An arginine stands out on this surface: a long, positively charged side chain in a loop, with a second arginine close by and a patch of strand residues, largely apolar, alongside. The target is the 70 kDa DNA-binding subunit of replication protein A from ants (Formicidae), possibly one domain of it; the protein is best known for binding single-stranded DNA. The binder is a nanobody. All structures and effects described here were calculated from modelled interfaces, and none was measured in an experiment.

Target sequence: MYNLTEGALEKIMRDIDVPNPVLQVLSYKKLPRNANKDGSGNDRFRLLISDGQKLNSFTMLSAQLNDLITKNILNDYAICEITKYFMSSVYNNGEYKRVMLILDMEVLVSGDQVGNKIGNPTNIEMKP

Starting binder sequence: EVQLVESGGGLVQAGGSLRLSCVASGITVDLLAIAWYRQPPGNERDWVATIVRTYIAYADSVKGRFTVSRDNAKNTLYLQMNSLEPEDTATYYCWDRLRDIWGQGTLVTVSS

The two are predicted to dock like this:
Amino acid sequence: MYNLTEGALEKIMRDIDVPNPVLQVLSYKKLPRNANKDGSGNDRFRLLISDGQKLNSFTMLSAQLNDLITKNILNDYAICEITKYFMSSVYNNGEYKRVMLILDMEVLVSGDQVGNKIGNPTNIEMKP
Amino acid sequence: EVQLVESGGGLVQAGGSLRLSCVASGITVDLLAIAWYRQPPGNERDWVATIVRTYIAYADSVKGRFTVSRDNAKNTLYLQMNSLEPEDTATYYCWDRLRDIWGQGTLVTVSS
Repeated sequence: MYNLTEGALEKIMRDIDVPNPVLQVLSYKKLPRNANKDGSGNDRFRLLISDGQKLNSFTMLSAQLNDLITKNILNDYAICEITKYFMSSVYNNGEYKRVMLILDMEVLVSGDQVGNKIGNPTNIEMKP
Repeated sequence: EVQLVESGGGLVQAGGSLRLSCVASGITVDLLAIAWYRQPPGNERDWVATIVRTYIAYADSVKGRFTVSRDNAKNTLYLQMNSLEPEDTATYYCWDRLRDIWGQGTLVTVSS
């Protein structure tokens, strides 16, 4: 049984490093493409993640981690340790968004075993 | 707007080396999350390598032969390809994963 690293997402969005935060992946979706080129492993997945207090919906997986989703290792409600991440500002719809790119992670508890959202997290209200 | 332009492709004999460049504009290159992909003739694009700040990862098929690097002064990323094999023949692309922006590609042909 793992406790989430509460408060991690607010710190991360303020560029305060949080080593190896334990977060819940609530859901994911495959993003549409700007270019009409499907290929092996270039799908983009956006995650909805939670630290138990706050949500972040502007989180993406790096390409080398796509297998976690396609092999169903990472699934809804999974508890994960994020071992490496990168923050960037991306222009979207007339404003910059802070996007978290997960570069490396471990699934600690399968979403099937967790089964639900932990806590009642709310959206982060910060700008890049 | 962010733009990526690849260059450095060409014809090379098996066992040879080639360095590809990906020049970025509209953003400093150290803020990009770049993945190199390649598309062999008649096939889909395959992941080759990722470079994001100090994080670097390679596909198994290129480990030990290919090296990615970054030159912030030239706002350029590099893919150094050594010990090239005919199977490395492909159009090579750099891709900003966060913004879904591809360069136009540069063709590498490795003759046997």

Residues were numbered sequentially along each chain, not by an antibody scheme. The prominent arginine was the target's R44, and its neighbour was R33. In the starting model the binder's D100, in CDR3, formed a salt bridge with R44 and hydrogen bonds with N34. W95 lay against N42 and R44, while R97 reached several loop residues around S62. L98 sat on the target's V90 and L101. From CDR2, V52 covered F86 and L103, and Y55 reached Q64 and L103. Each mutant below was compared with the parent, meaning the best design up to that point.

The first mutant carried A57L, in CDR2. With A57L introduced, the predicted affinity of the binder for the target fell, and the parent was kept. A57 had made no steady contact with the target, and L57 only grazed Q64 and L103. Meanwhile the binder's Y55 lost both its hydrogen bond to Q64 and its packing there, and Y37 no longer packed on G41. W95 gained contact with A63. The added apolar bulk probably did not repay the lost polar contact.

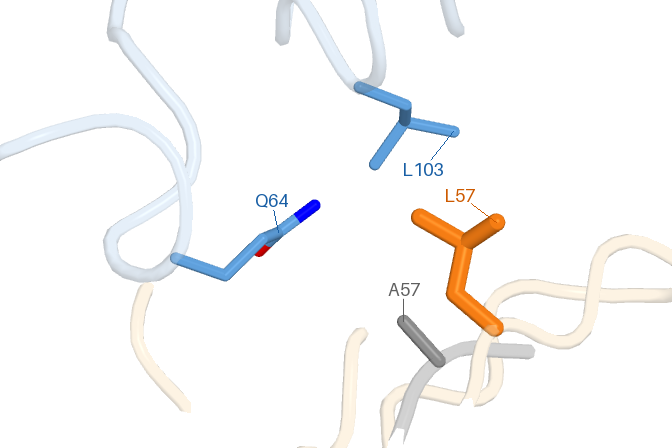
Close-up of A57L, with the old side chain in gray, the new one in orange and the target's Q64 and L103 in blue. Here and below, any dashes link polar atoms that lie close in one sampled model; the text goes by what most predictions agree on, which may be fewer bonds.

The next mutant carried V52Y, also in CDR2. Computed V52Y vs. the parent: strongly negative for predicted binding, so V52 stayed. The valine had packed on the target's F86 and L103. The tyrosine mutant gave no interface model clear enough to read contacts from. Tyrosine is much larger than valine, so crowding against the strands was a likely, though unproven, cause.

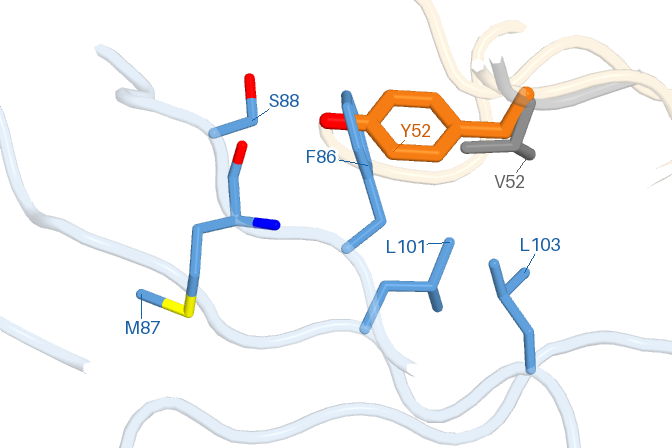
Close-up of V52Y, laid onto the earlier design's pose, with the target's F86, M87, S88, L101 and L103.

Four mutations then came together: R53Y and Y55Q in CDR2, R97H and D100L in CDR3. Judged against the parent, this mutant's predicted hold on the target was much looser, and it was dropped. In the parent, R53 packed on F86, Y55 bonded to Q64 and to the backbone of L103, R97 bonded to N66 and to the backbones of D43 and L61, and D100 paired with R44. No dependable new contacts could be read. D100L removed a negative charge facing R44, which may have hurt, but the four effects were not separated.

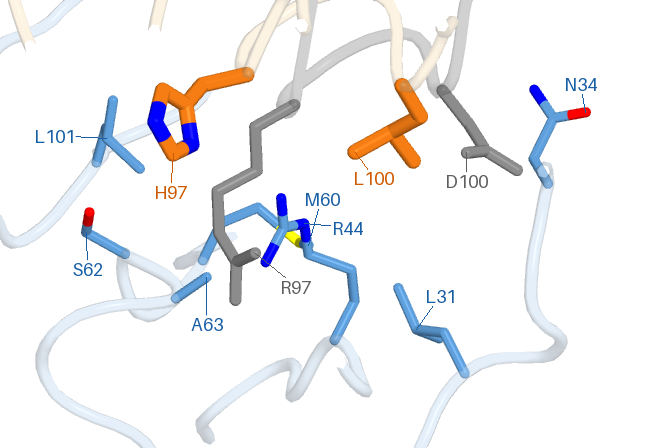
Close-up of R97H and D100L, with the target's N34, R44, S62, A63 and L101 among the residues drawn.

W95E was a single mutation in CDR3. With W95E introduced, the predicted affinity of the binder for the target rose by a large margin, and E95 was carried forward. The tryptophan's packing on N42 and R44 was exchanged for a salt bridge between E95 and the target's R33. The binder's Y37 lost its contacts with G41 and R97 lost its packing on S62, while W47 gained A63. An acid beside two arginines was the likeliest source of the gain.

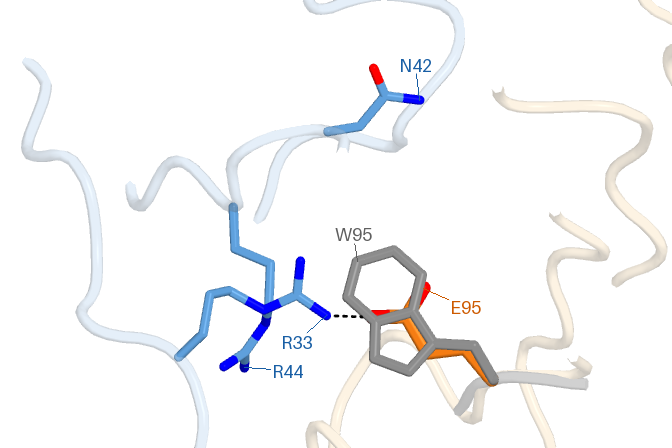
Close-up of W95E, with the target's R33, N42 and R44.

The following mutant combined V52T in CDR2 with E95W and R97E in CDR3. Computed V52T, E95W and R97E vs. the parent: positive for predicted binding, and all three were carried forward. T52 still packed on F86 but released L103. W95, now restored, lay on N42, R44 and A63. R97 had sat near R33, like charge facing like; E97 instead bonded through its side chain to S62 and to the backbone of A63, packed on S62 and L101, and kept its own backbone bond to R44. L31, Y37 and R45 gained hydrogen bonds to S88, N42 and S40, whereas Y55 lost its bond to Q64. Relief of the charge clash may have contributed, but no single mutation could be credited.

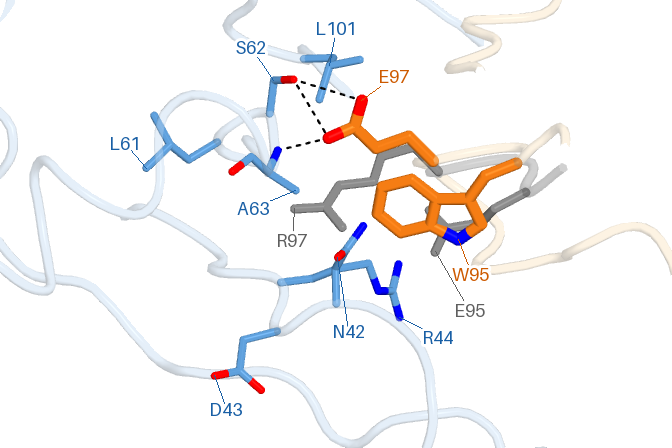
Close-up of R97E and E95W, with the target's N42, R44, S62, A63 and L101 among the residues drawn.

Another mutant carried T50W in CDR2 with W95F, E97R and L98F in CDR3. Judged against the parent, its predicted hold on the target was much looser, and none of the four was kept. T50 had bonded to Q64, W95 had covered N42, R44 and A63, E97 had bonded to S62 and the backbone of A63, and L98 had packed among F86, V90, V99 and L101. The mutant's own contacts could not be modelled with confidence. E97R put a positive charge back near the target's arginines, a plausible but unisolated fault.

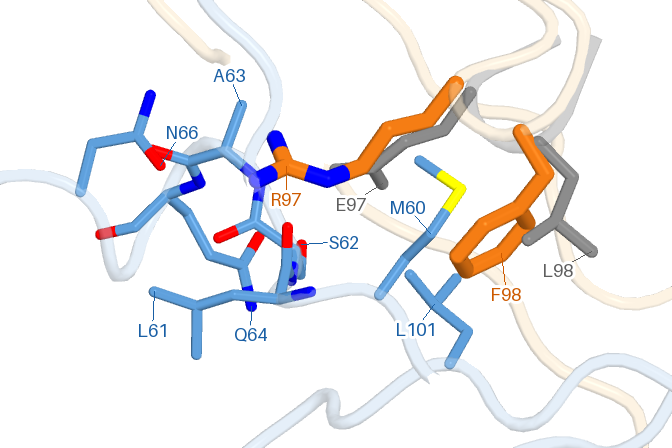
Close-up of L98F and E97R, laid onto the earlier design's pose, with the target's M60, S62, A63 and L101 among the residues drawn.

Y55H in CDR2 was then combined with L98E and D100Y in CDR3. With these three introduced, the predicted affinity of the binder for the target fell sharply, and the parent stood. Y55 had packed on K84 and L103, L98 had rested on an apolar patch, and D100 had held R44 by a salt bridge and N34 by hydrogen bonds. The replacements settled into no reliable arrangement. L98E set a charge against apolar side chains and D100Y removed one facing R44; either could have done the damage.

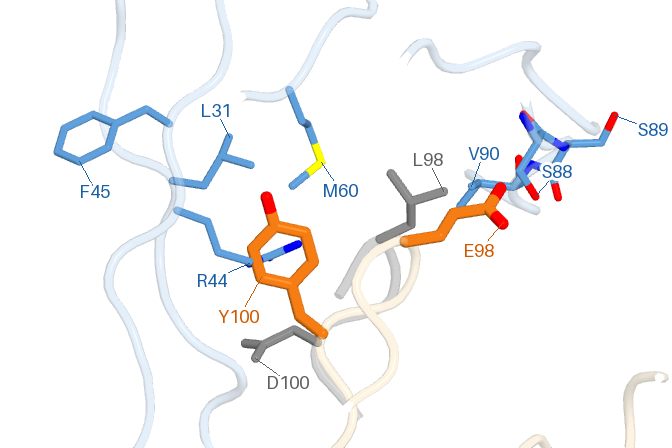
Close-up of L98E and D100Y, laid onto the earlier design's pose, with the target's R44, M60, S88 and V90 among the residues drawn.

A33Y in CDR1, Y55V in CDR2 and L98Y in CDR3 were tried as a set. Computed A33Y, Y55V and L98Y vs. the parent: strongly negative for predicted binding, and the set was discarded. The whole binding pose shifted. Y33 packed on L101 where A33 had packed on F86; V55 touched F86 but gave up K84 and L103; Y98 kept V90, V99 and its backbone bond to R44 but lost F86 and L101. Hydrogen bonds from L31 to S88, W47 to Q64 and E97 to S62 disappeared. The larger side chains at 33 and 98 may have forced the shift.

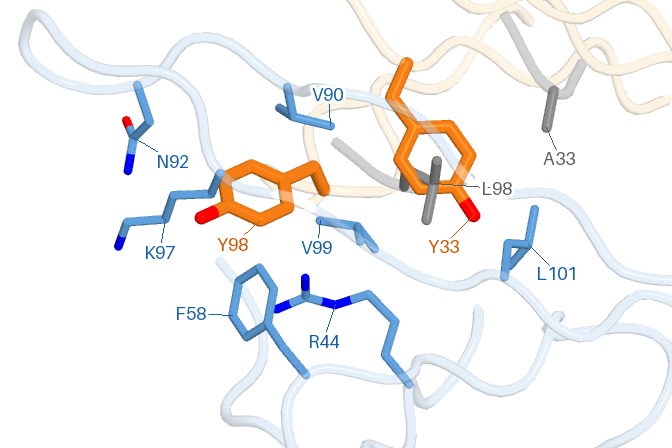
Close-up of L98Y and A33Y, with the target's R44, V90, V99 and L101 among the residues drawn.

L31V was a single mutation in CDR1. Judged against the parent, the L31V mutant's predicted hold on the target was neither firmer nor looser, and L31 was retained. Residue 31 bonded to the target's S88 through its backbone before and after, which probably explains why trading one apolar side chain for another mattered so little. The binder's R99 did lose its hydrogen bond to S88, without visible cost.

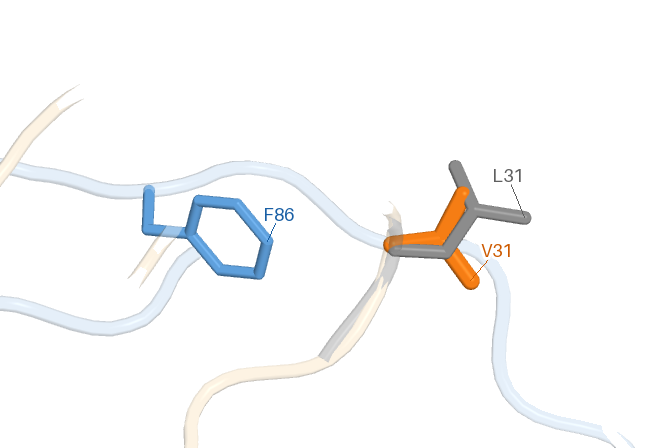
Close-up of L31V, with the target's F86.

The next mutant carried L31W in CDR1 with W95R, E97L and D100T in CDR3. With these four introduced, the predicted affinity of the binder for the target fell steeply, and the parent was kept. E97 had bonded to S62 and the backbone of A63, D100 had paired with R44, and W95 had packed nearby. No trustworthy set of replacement contacts emerged. The mutant lost two acids and gained a base close to R33 and R44, so charge repulsion was a reasonable suspect, though L31W was not ruled out.

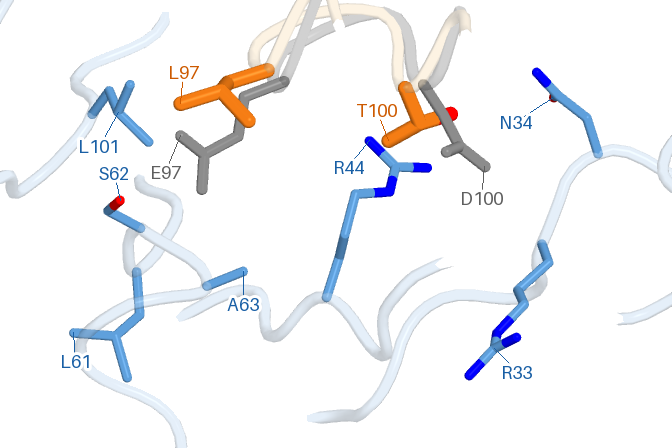
Close-up of E97L and D100T, laid onto the earlier design's pose, with the target's R33, N34, R44, S62 and A63 among the residues drawn.

L31I and L32F in CDR1, T52Y in CDR2 and D100A in CDR3 were combined next. Computed L31I, L32F, T52Y and D100A vs. the parent: strongly negative for predicted binding, and all four were dropped. Y52 actually gained contacts, packing on F86, L101 and L103 and bonding to S88. A100 kept its backbone bond to N34 and some packing on R44, but the salt bridge was gone. I31 lost the bond to S88, and E97 and L98 lost their backbone bonds to R44. Loss of the charge pair probably weighed on the result, in a share that could not be determined.

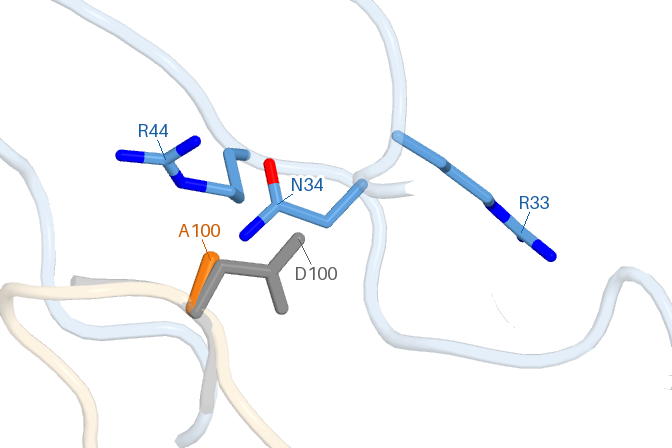
Close-up of D100A, with the target's R33, N34 and R44.

D30E in CDR1 was then joined by Y55W, I56T and A57L in CDR2. Judged against the parent, this mutant's predicted hold on the target was firmer, and all four mutations were carried forward. W55 kept the tyrosine's packing on K84 and L103 and added a side-chain hydrogen bond to the backbone of Y85. L57 packed on L103, where A57 had made no steady contact. E30, like D30, merely skirted F86, and residue 56 touched nothing steadily in either form. W47 lost its bond to Q64 and R99 its bond to S88. The extra apolar and aromatic surface beside L103 was the likely benefit, shared between W55 and L57 in unknown proportion; A57L alone had done poorly in the starting design.

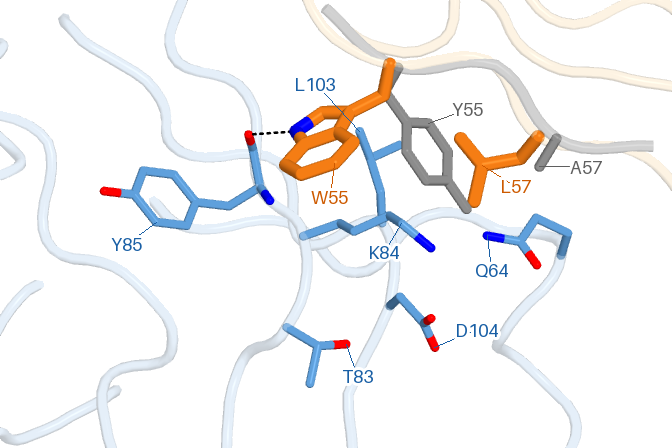
Close-up of Y55W and A57L, with the target's Q64, K84, Y85 and L103 among the residues drawn.

E30Y in CDR1 came with T52P, T54A and L57F in CDR2. With these introduced, the predicted affinity of the binder for the target fell by a large margin, and the parent was kept. F57 touched more than L57 had, reaching Q64 and K84 as well as L103. P52, however, left F86 for L103, W55 lost its bond to the backbone of Y85, W47 came off Q64 and W102 came off N42. Residue 30 still only brushed F86, and A54 lost a faint contact with Y85. The bulkier F57 may have disturbed its neighbours, but the proline could equally have done so.

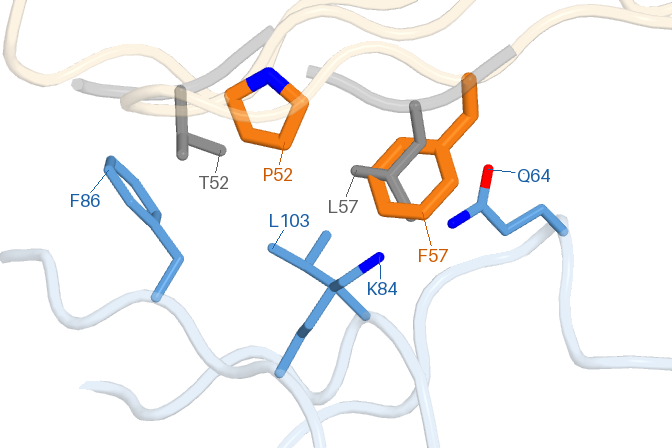
Close-up of L57F and T52P, with the target's Q64, K84, F86 and L103.

T52Y was then tested by itself. Computed T52Y vs. the parent: strongly negative for predicted binding, so T52 remained. Y52 still packed on F86 and added a hydrogen bond to the backbone of M87, while L57 gained K84. The one listed loss was W55's bond to the backbone of Y85. Those contacts did not account for so large a drop; strain from fitting the bigger side chain was possible but not shown.

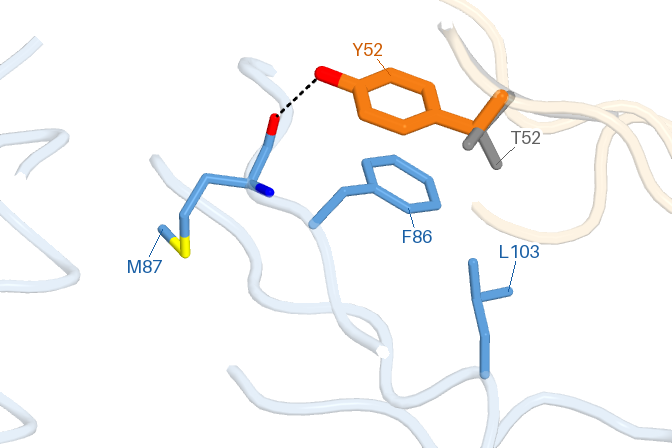
Close-up of T52Y, with the target's F86, M87 and L103.

Another mutant carried E30M in CDR1, T52Y in CDR2, and E97Y and L98N in CDR3. Judged against the parent, its predicted hold on the target was much looser, and nothing was carried forward. In the parent, E97 bonded to S62 and the backbone of A63, and L98 packed on M60, F86, V90 and L101. The model of the mutant was too uncertain to show what replaced them. T52Y had already proved costly alone, and L98N placed a polar group against an apolar patch, which probably did not help.

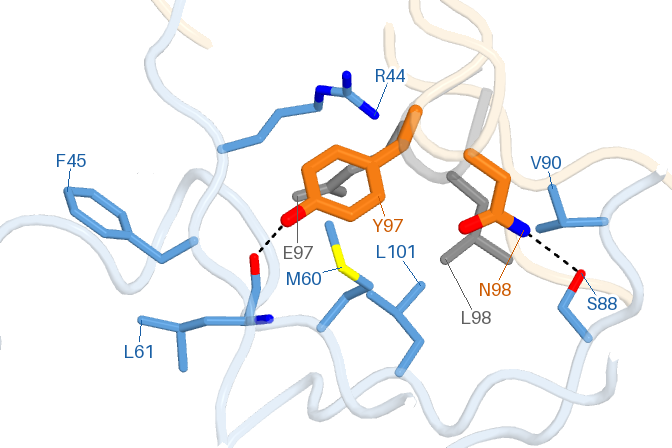
Close-up of E97Y and L98N, with the target's R44, M60, V90 and L101 among the residues drawn.

T52L and L57F in CDR2 were paired with E97D in CDR3. With T52L, L57F and E97D introduced, the predicted affinity of the binder for the target fell greatly, and the parent was retained. T52 had packed on F86, L57 on L103, and E97 had bonded to S62 and the backbone of A63. No firm contacts could be assigned to the new side chains. Aspartate keeps the charge of glutamate but is shorter, so it may have failed to reach the same partners; the two bulkier CDR2 residues were equally open to blame.

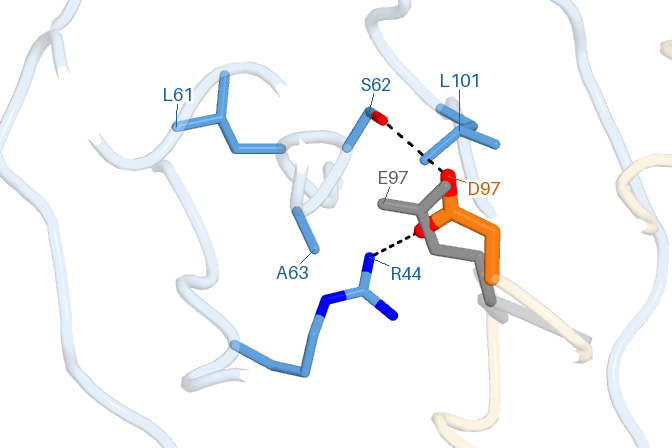
Close-up of E97D, with the target's R44, L61, S62, A63 and L101.

W55V in CDR2 was combined with E97V and R99E in CDR3. Computed W55V, E97V and R99E vs. the parent: strongly negative for predicted binding, and the parent was unchanged. W55 had covered K84 and L103 and bonded to the backbone of Y85, E97 had held S62 and A63, and R99 had packed on V90 and bonded to the backbone of S89. The altered interface could not be resolved reliably. Valine could not supply the hydrogen bonds that W55 and E97 had made through their side chains, a likely part of the loss, with R99E's share unknown.

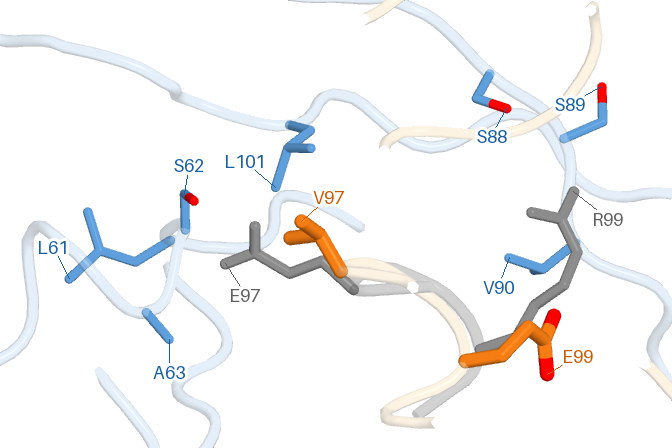
Close-up of E97V and R99E, with the target's S62, A63, S89, V90 and L101 among the residues drawn.

The best design overall was therefore the mutant that had brought in D30E, Y55W, I56T and A57L on top of V52T and R97E. It was predicted to bind far better than the starting design, with a confidently modelled interface.

Final binder sequence: EVQLVESGGGLVQAGGSLRLSCVASGITVELLAIAWYRQPPGNERDWVATITRTWTLYADSVKGRFTVSRDNAKNTLYLQMNSLEPEDTATYYCWDELRDIWGQGTLVTVSS

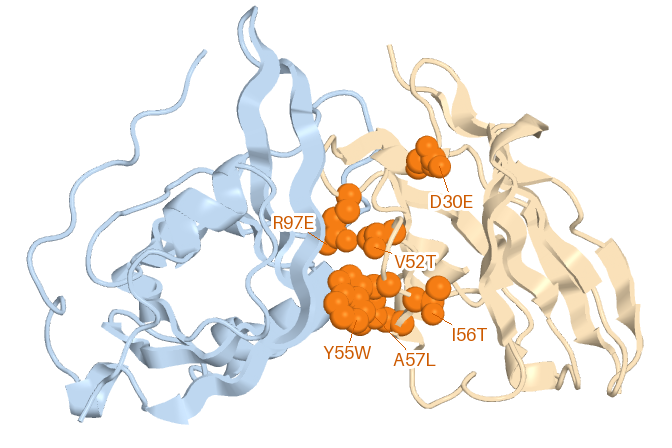
The whole final complex, target in pale blue and binder in pale orange, with the side chains that differ from the start as orange spheres.

Taken together, the predictions favored a binder that answers the target's arginines with acid and its strands with compact apolar and aromatic groups. At 100, aspartate served R44 and N34, and every mutant that replaced it fared far worse, though always with other mutations present. At 97, glutamate suited S62 and A63 near the arginines; arginine, leucine, tyrosine, aspartate and valine all appeared in failed combinations. Position 95 was less strict: glutamate was a large gain while R97 was present, yet tryptophan returned in the better mutant that also carried E97. At 98, leucine fitted the patch formed by M60, F86, V90 and L101, and no larger, polar or charged substitute appeared in a successful mutant.

In CDR2, the predictions favored a small residue at 52 against F86. Tyrosine there was the clearest thing to avoid, having failed alone in two different parents. Tryptophan at 55 and leucine at 57 worked together over K84 and L103, but leucine at 57 was unfavorable alone in the starting design, so its value seemed to depend on its surroundings. Phenylalanine at 57 appeared only in poor combinations. In CDR1, position 31 tolerated leucine or valine, since its contact came from the backbone. What the predictions most advised against was added bulk at 52, lost acid at 97 or 100, and polar or charged groups at 98.